# Side-chain edits in a nanobody against a WYL domain-containing protein

The target was a WYL domain-containing protein from Malonomonas rubra, possibly just one domain of it.

Target sequence: MNFTELISQAGRQRRTVRLTFRGKVDEQQVESAELEPYNTREFGGKVSLFCLDVERCVCLNVDLASIIDAEITNHSFKPRFPVAF

The binder was a 120-residue nanobody, numbered here sequentially along its chain.

Starting design: QVQLQESGGGLVQPGGSLRLSCAASGLTSDYYAMSWYRQAPGKERELVATTFSSDDKTQYADSVKGRFTISRDNAKNTVSLQMNSLKPEDTAVYYCNLVAFYEGVFEEYWGQGTQVTVSS

Predicted structure:
């Protein structure tokens, strides 16, 4: 599964993504969140997704390597930042 | 380079009020989010309130809803947090946070923090 392309497609279509990913503080904890995806950036060989957690209204940078699963939802979003995939 | 300066912290009795302010210098983006976080000793930093430049929506932590109000002045790139009905559990260092979109890049900035102490 190519999560990068799926997430980019969701952002271009203004659709949220349900991500399942490992937590940054406790890697053994699996987190699930509905996110508004905005862009990816590569730095030092790592690719990070900048997004907004819809329910908590917090901006996140998610390491793409921590993603276990991704699904485009049926929910649209009105961007609060430019979508720049 | 963006710099954030918090002000307005202090010592207050339970039930009292304080107003925090955060001024962003060097901010040139029209697309940003400004937030307040707080961290009590021995605890993880937690989100308190968020506002976005692109709309009027705001978000609050459940523990502060109805007591705290975030507001922004886009002309001055300043966000304020009006804190009413303060409780001892509101004691923490409060940090201003800015996330901004610049020329295809998202950047995050933090202030140095301002102490709020609620004590009898």
């Amino acid at each position: 599964m190519n999560f990068t392309e799926l997430i980019s497609q969701a952002g271009r279509q203004r659709r949220t993504v349900r991500l399942t990913f490992r937590g940054k503080v406790d890697e053994q904890q699996v987190e699930s969140a509905e996110l508004e995806p905005y862009n990816t950036r590569e730095f030092g060989g790592k690719v990070s997704l900048f997004c907004l957690d819809v329910e908590r209204c917090v901006c996140l940078n998610v390491d793409l390597a921590s993603i276990i699963d991704a699904e485009i939802t049926n929910h649209s979003f009105k961007p609060r930042f430019p979508v720049a995939f | 380079q963006v710099q954030l300066q918090e002000s307005g912290g202090g010592l207050v009795q339970p039930g009292g009020s304080l107003r925090l302010s955060c001024a962003a210098s060097g901010l040139t983006s029209d697309y940003y989010a400004m937030s307040w976080y707080r961290q009590a000793p021995g605890k993880e930093r937690e989100l308190v309130a968020t506002t976005f430049s692109s709309d009027d929506k705001t978000q609050y932590a459940d523990s502060v809803k109805g007591r705290f109000t975030i507001s922004r002045d886009n002309a001055k790139n300043t966000v304020s947090l009006q804190m009413n009905s303060l409780k001892p559990e509101d004691t923490a260092v409060y940090y201003c946070n800015l996330v901004a979109f610049y020329e295809g890049v998202f950047e995050e900035y933090w202030g140095q923090g301002t102490q709020v102490t609620v004590s009898s």

The site on the target comprised strands bearing Tyr38, Asn39, Arg41, Phe50, Leu52, Cys57 and Cys59, a loop holding Glu55, and the C-terminal loop from Lys78 to Ala84. The nanobody met it mainly through its three binding loops, CDR1, CDR2 and CDR3. Every structure and binding outcome here was computed, and none was measured.

## Mutant 1: Ala33 to Pro

Predicted affinity after Ala33 to Pro stood far below that of the starting design. This CDR1 alanine had only grazed the target's Phe81, yet the mutant could not be placed reliably. Proline restricts the backbone and lacks an amide hydrogen, so it may have distorted the loop. The edit was dropped.

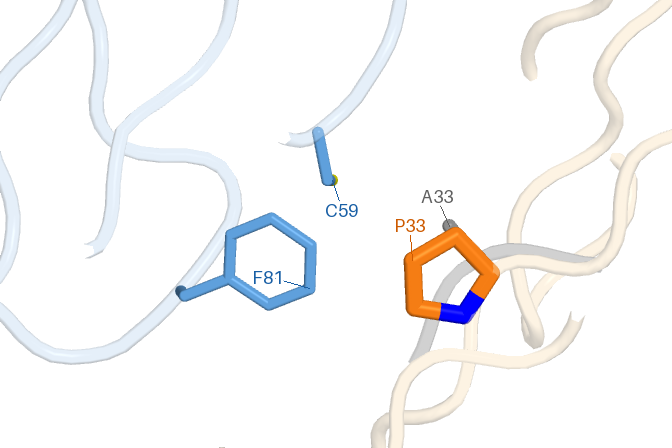
Ala33 to Pro near the target's Cys59 and Phe81, with the old side chain gray, the new one orange and target residues blue. Only one of the repeated predictions is pictured each time, with dashes for its possible hydrogen bonds; the text counts only contacts that most of the models share.

## Mutant 2: Phe101 to Met

After Phe101 to Met, the modelled binder held the target about as tightly as the starting design did. In CDR3, the phenylalanine had rested on the target's Pro82 and Ala84, whereas methionine lay against Phe81 and Pro82. The binder's Val99 and Phe106 lost some packing. A flexible nonpolar chain apparently could stand in for the ring, but the edit was not kept.

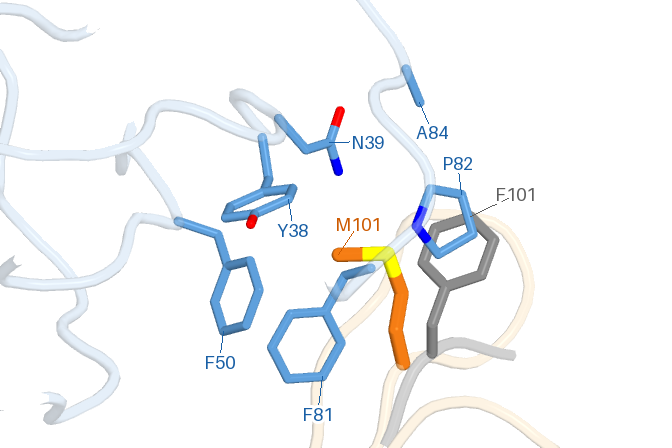
Phe101 to Met beside the target's Phe81, Pro82 and Ala84.

## Mutant 3: Phe101 to Trp

Within the binder, Phe101 to Trp greatly increased predicted affinity. Tryptophan gave up the target's Ala84, kept Pro82 and reached Tyr38 and Phe81, its broad indole plausibly bridging strand and loop. Nearby, the binder's Val105 gained the target's Phe50 and Phe106 gained Cys51 and Cys59, although the binder's Leu47 and Val99 lost packing. This became the best design so far.

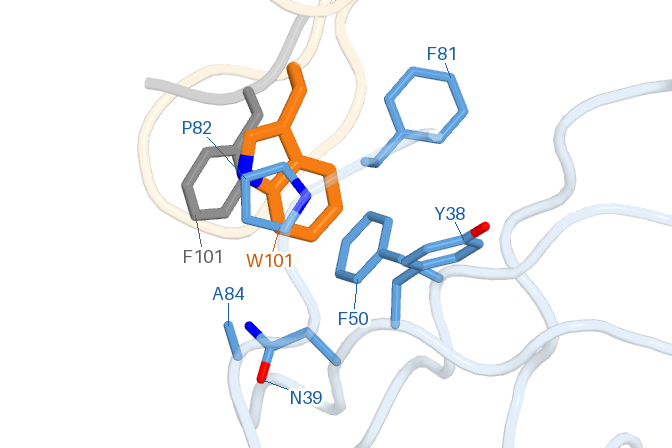
Phe101 to Trp among the target's Tyr38, Phe81 and Pro82.

## Mutant 4: Gly104 to Phe

Computed affinity after Gly104 to Phe fell below that of the best design so far. The CDR3 backbone kept its hydrogen bond to the target's Asn39, and the ring added packing on Ala84. Those contacts did not explain the decline, but the loop may need a backbone shape that glycine adopts most easily. Glycine stayed.

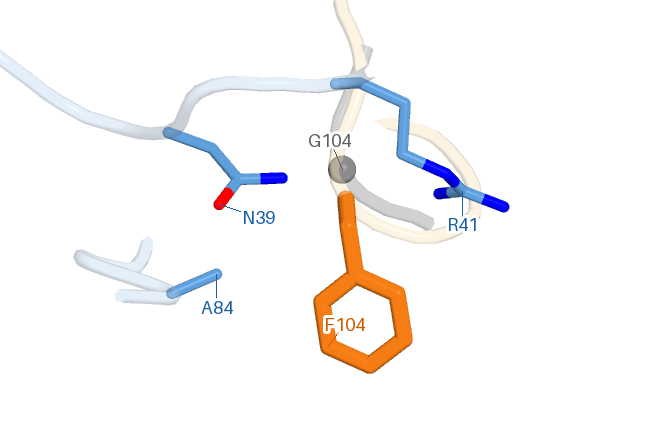
Gly104 to Phe near the target's Asn39, Arg41 and Ala84.

## Mutant 5: Trp101 to Tyr

After Trp101 to Tyr, the binder was predicted to grip more loosely than the best design so far. Tyrosine still packed on the target's Phe81 and Pro82, and it hydrogen-bonded to the Pro82 backbone, but it no longer reached Tyr38. The polar contact seemingly could not make up for the smaller ring. Tryptophan stayed.

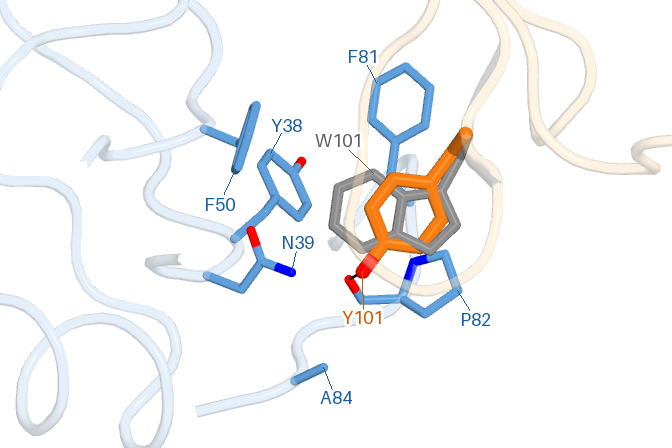
Trp101 to Tyr beside the target's Tyr38, Phe81 and Pro82.

## Mutant 6: Phe52 to Thr and Trp101 to Asp

Together, Phe52 to Thr and Trp101 to Asp sharply decreased predicted affinity, and the pair was discarded. Phe52 in CDR2 had packed on the target's Leu52, Cys57, Arg80 and Phe81, and Trp101 on Tyr38, Phe81 and Pro82. With small polar groups replacing both rings, no dependable binding arrangement emerged. Lost nonpolar packing was the likely cause, though the blame could not be divided.

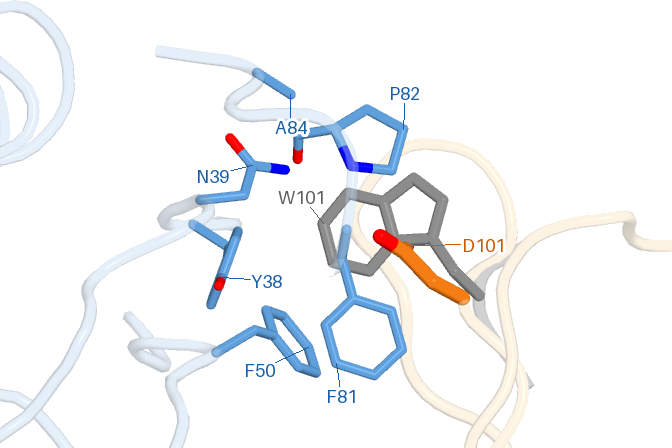
Trp101 to Asp, with the mutant laid onto the earlier design's pose, near the target's Tyr38, Phe81 and Pro82.

## Mutant 7: Tyr31 to Phe and Tyr32 to Phe

Predicted affinity after Tyr31 to Phe and Tyr32 to Phe stood roughly level with that of the best design so far. Both CDR1 rings behaved as before without their hydroxyls: residue 31 lay on the target's Phe81 and Pro82, and residue 32 just brushed Phe81. Neither edit was carried forward.

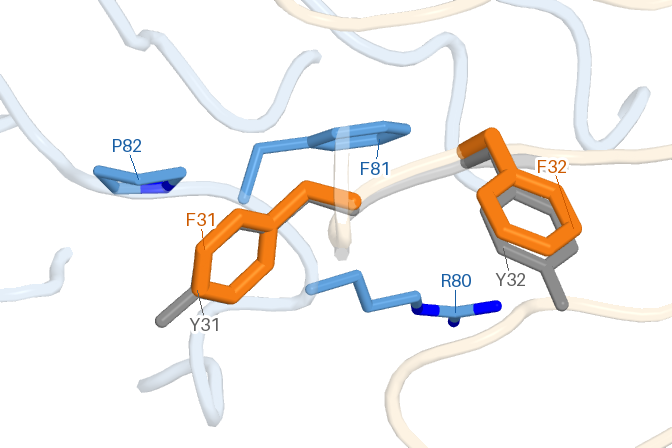
Tyr31 to Phe and Tyr32 to Phe near the target's Arg80, Phe81 and Pro82.

## Mutant 8: Phe52 to Gln

After Phe52 to Gln, the binder was expected to hold on far more loosely than the best design so far. The ring had nestled among the target's Leu52, Cys57, Arg80 and Phe81, and with glutamine the model found no convincing fit. This single edit suggested that a polar amide could not replace the ring on that largely nonpolar patch. Phenylalanine stayed.

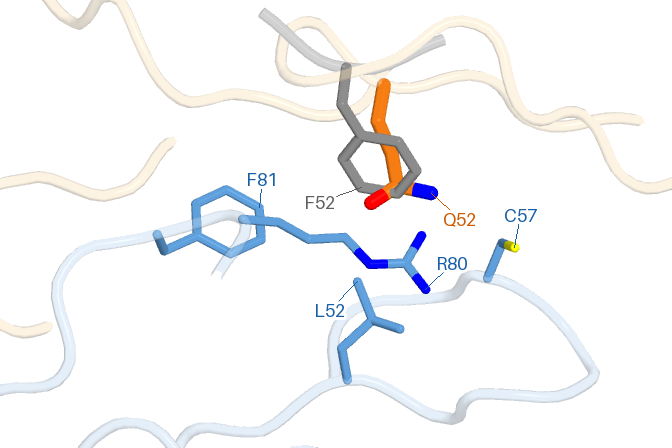
Phe52 to Gln among the target's Leu52, Cys57, Arg80 and Phe81.

## Mutant 9: Gln59 to Arg and Phe106 to Tyr

Combining Gln59 to Arg with Phe106 to Tyr greatly decreased computed affinity, and both were dropped. In CDR2, arginine kept glutamine's contact with the target's Cys57, packed on Glu55 and hydrogen-bonded to the Val54 and Glu55 backbone. In CDR3, tyrosine kept the target's Phe50 but traded Cys51, Cys59 and Phe81 for Asn61. The binder's Phe52, Trp101 and Val105 also lost packing. The hydroxyl may have pushed the ring out of its nonpolar seat, but neither edit was tested alone.

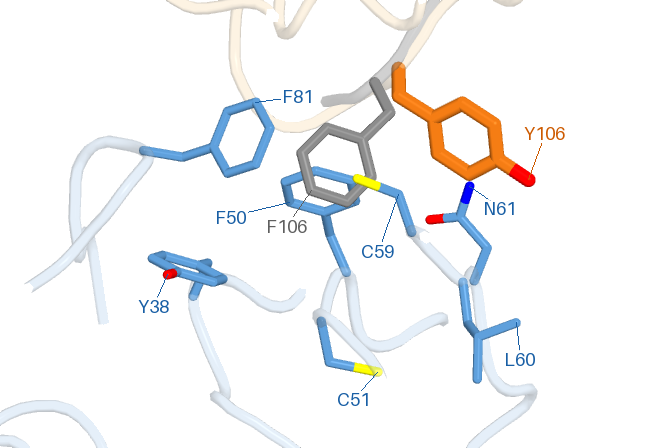
Phe106 to Tyr near the target's Phe50, Cys51, Cys59, Asn61 and Phe81.

## Mutant 10: Tyr31 to Phe

Modelled affinity after Tyr31 to Phe alone stood below that of the best design so far, so tyrosine stayed. Either ring packed on the target's Phe81 and Pro82, leaving the decline unexplained by contacts. Since mutant 7 had come out level, its Tyr32 edit may have offset the cost.

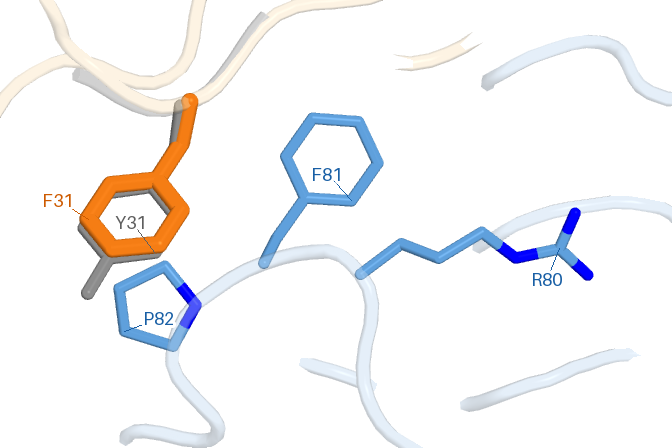
Tyr31 to Phe beside the target's Arg80, Phe81 and Pro82.

## Mutant 11: Tyr31 to His and Ala33 to Thr

After Tyr31 to His and Ala33 to Thr, the predicted hold was far looser than that of the best design so far. Histidine kept the target's Pro82 but lost Phe81, while threonine, like alanine, made only glancing contact. The binder's Phe52 also lost the target's Phe81, and its Ser54 lost a hydrogen bond to the Arg80 backbone. Either the smaller, more polar ring or the branched threonine could have unsettled this region. Both were dropped.

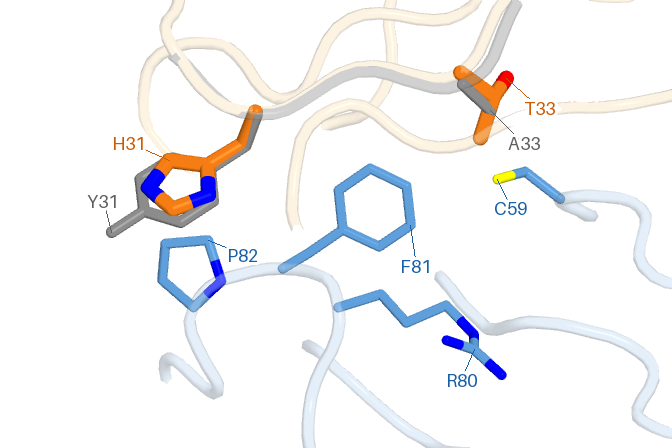
Tyr31 to His and Ala33 to Thr near the target's Cys59, Arg80, Phe81 and Pro82.

## Mutant 12: Gly104 to Tyr

In the binder, Gly104 to Tyr decreased predicted affinity and was not kept. As with phenylalanine, the backbone hydrogen bond to the target's Asn39 survived and the ring settled on Ala84. The repeated result suggested that glycine's backbone freedom was worth more than the added packing.

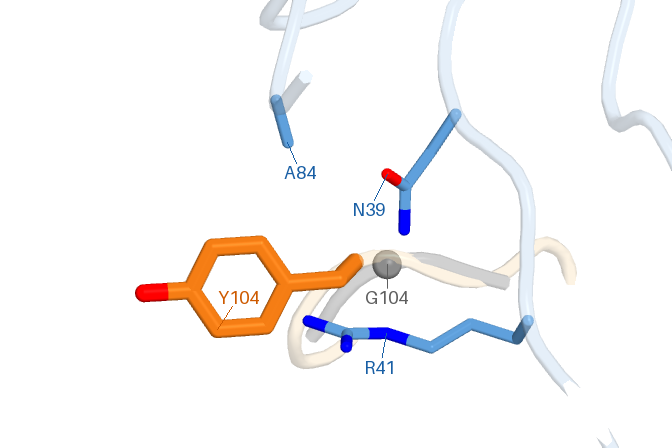
Gly104 to Tyr near the target's Asn39, Arg41 and Ala84.

## Mutant 13: Gln59 to Trp

Predicted affinity after Gln59 to Trp rose above that of the best design so far. Both side chains packed on the target's Cys57, and the binder's Trp101 gained contact with the target's Asn39. The flat indole may have covered the cysteine more fully, although the contacts changed too little to establish this. The edit was carried forward.

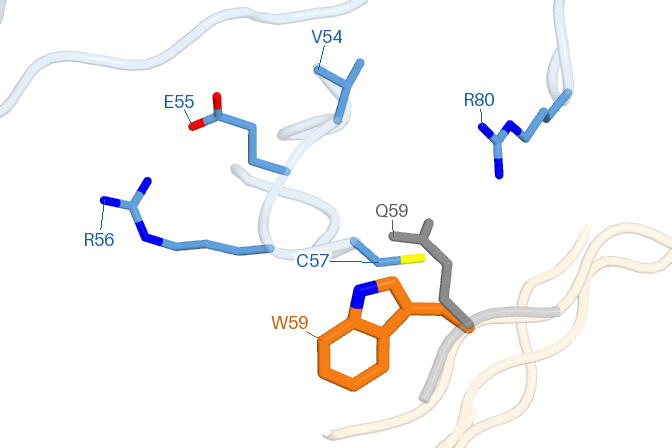
Gln59 to Trp beside the target's Glu55, Arg56 and Cys57.

## Mutant 14: Phe106 to Leu

After Phe106 to Leu, the modelled binder held on far more loosely than the best design so far. Leucine kept the target's Phe50 and Phe81 but missed Cys51 and Cys59. Elsewhere in CDR3, Trp101 lost the target's Tyr38, Val105 lost Phe50, and Glu103 lost its backbone hydrogen bond to Arg41. Nonpolar character alone seemed insufficient, as the phenyl ring's shape probably helped seat the whole loop. Phenylalanine stayed.

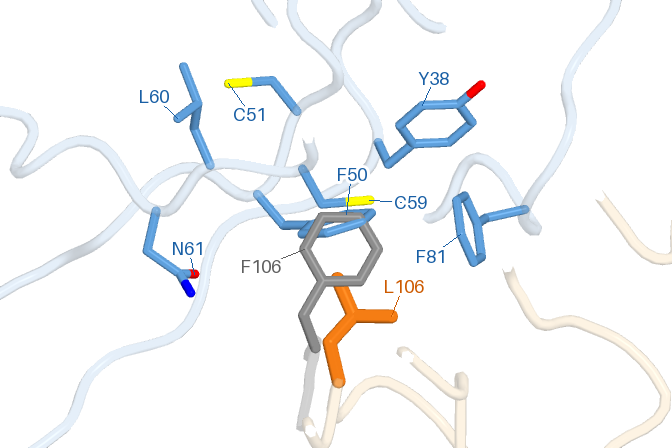
Phe106 to Leu among the target's Phe50, Cys51, Cys59 and Phe81.

## Mutant 15: Ser54 to Lys and Asp55 to Tyr

Made together in CDR2, Ser54 to Lys and Asp55 to Tyr increased computed affinity, giving a new best design so far. Lysine gave up serine's packing and hydrogen bond at the target's Arg80, only skimming Pro79 and Arg80. Tyrosine packed on the target's Lys78 and Arg80, where aspartate had hardly made contact, and the framework's Leu47 gained the target's Cys57. Aromatic rings lie well along lysine and arginine side chains, which could explain the gain, but neither edit was isolated.

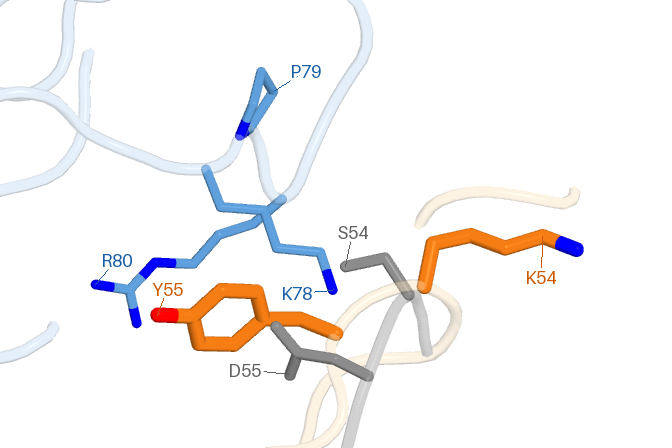
Ser54 to Lys and Asp55 to Tyr beside the target's Lys78, Pro79 and Arg80.

## Mutant 16: Trp101 to Ile

Expected affinity after Trp101 to Ile stood far below that of the best design so far. Tryptophan had spanned the target's Tyr38, Asn39, Phe81 and Pro82, whereas isoleucine scarcely reached Phe81. The binder's Glu103, Val105 and Phe106 lost contacts too. The short, branched chain presumably lacked the reach that even methionine had. Tryptophan stayed.

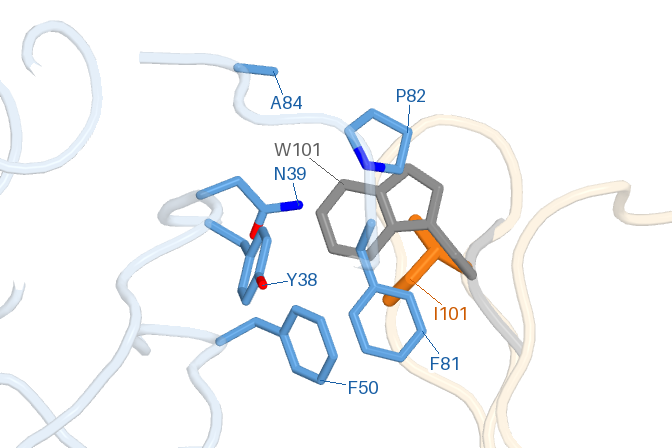
Trp101 to Ile near the target's Tyr38, Asn39, Phe81 and Pro82.

## Mutant 17: Gly104 to Arg and Phe106 to Ser

After Gly104 to Arg and Phe106 to Ser, the binder was predicted to hold far more loosely than the best design so far. Residue 104 lost its backbone hydrogen bond to the target's Asn39 and merely grazed Arg41. Serine kept the target's Phe50 and hydrogen-bonded to Arg41, but left Cys51, Cys59 and Phe81. The binder's Trp101 shifted from the target's Tyr38 and Asn39 toward Phe50, and its Glu103 lost the bond to Arg41. Both positions had tolerated edits poorly before, so either could have contributed. The pair was dropped.

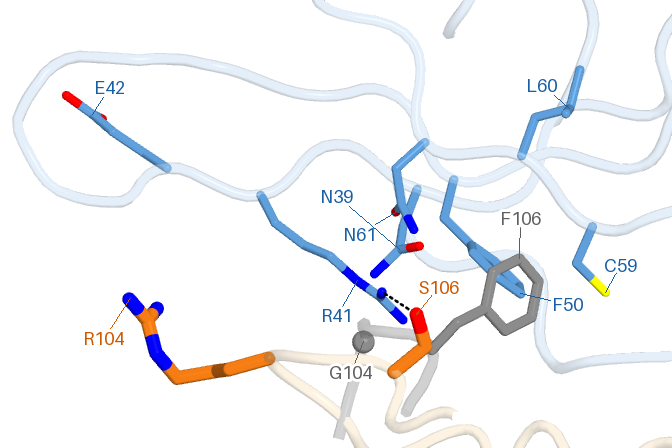
Gly104 to Arg and Phe106 to Ser near the target's Asn39, Arg41, Phe50 and Cys59.

## The final design and what the target favored

Mutant 15 was the best overall, with a confidently modelled interface and predicted binding far stronger than at the start. It carried Ser54 to Lys, Asp55 to Tyr, Gln59 to Trp and Phe101 to Trp.

Final design: QVQLQESGGGLVQPGGSLRLSCAASGLTSDYYAMSWYRQAPGKERELVATTFSKYDKTWYADSVKGRFTISRDNAKNTVSLQMNSLKPEDTAVYYCNLVAWYEGVFEEYWGQGTQVTVSS

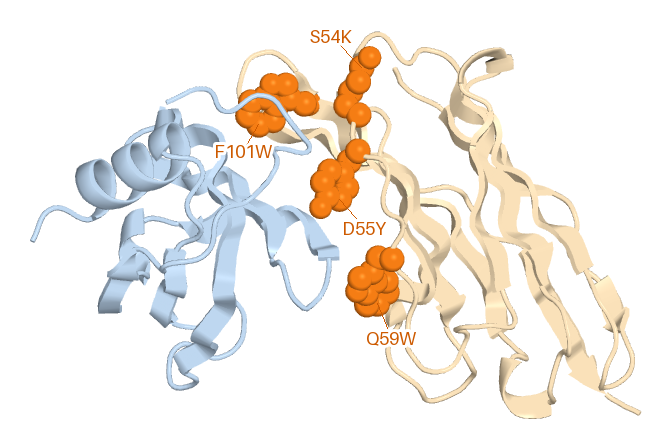
The whole final complex, with the target pale blue, the binder pale orange and the side chains that differ from the start as orange spheres.

The predictions favored aromatic rings gathered around the target's Phe81. In the binder, that meant tryptophan at 101 to reach from Tyr38 to Pro82, phenylalanine at 106 against Phe50, Cys51 and Cys59, phenylalanine at 52 against Leu52 and Cys57, and tyrosine at 31 on Pro82. Further out, they favored tryptophan at 59 over the target's Cys57, and lysine at 54 paired with tyrosine at 55, the ring lying along the target's Lys78 and Arg80. Glycine suited binder position 104, where the backbone bonded to the target's Asn39.

The predictions argued against proline at binder position 33, bulky side chains at 104, and smaller or more polar replacements for the rings at 52, 101 and 106. Mutants that gained hydrogen bonds while losing this nonpolar packing were all predicted to bind more weakly.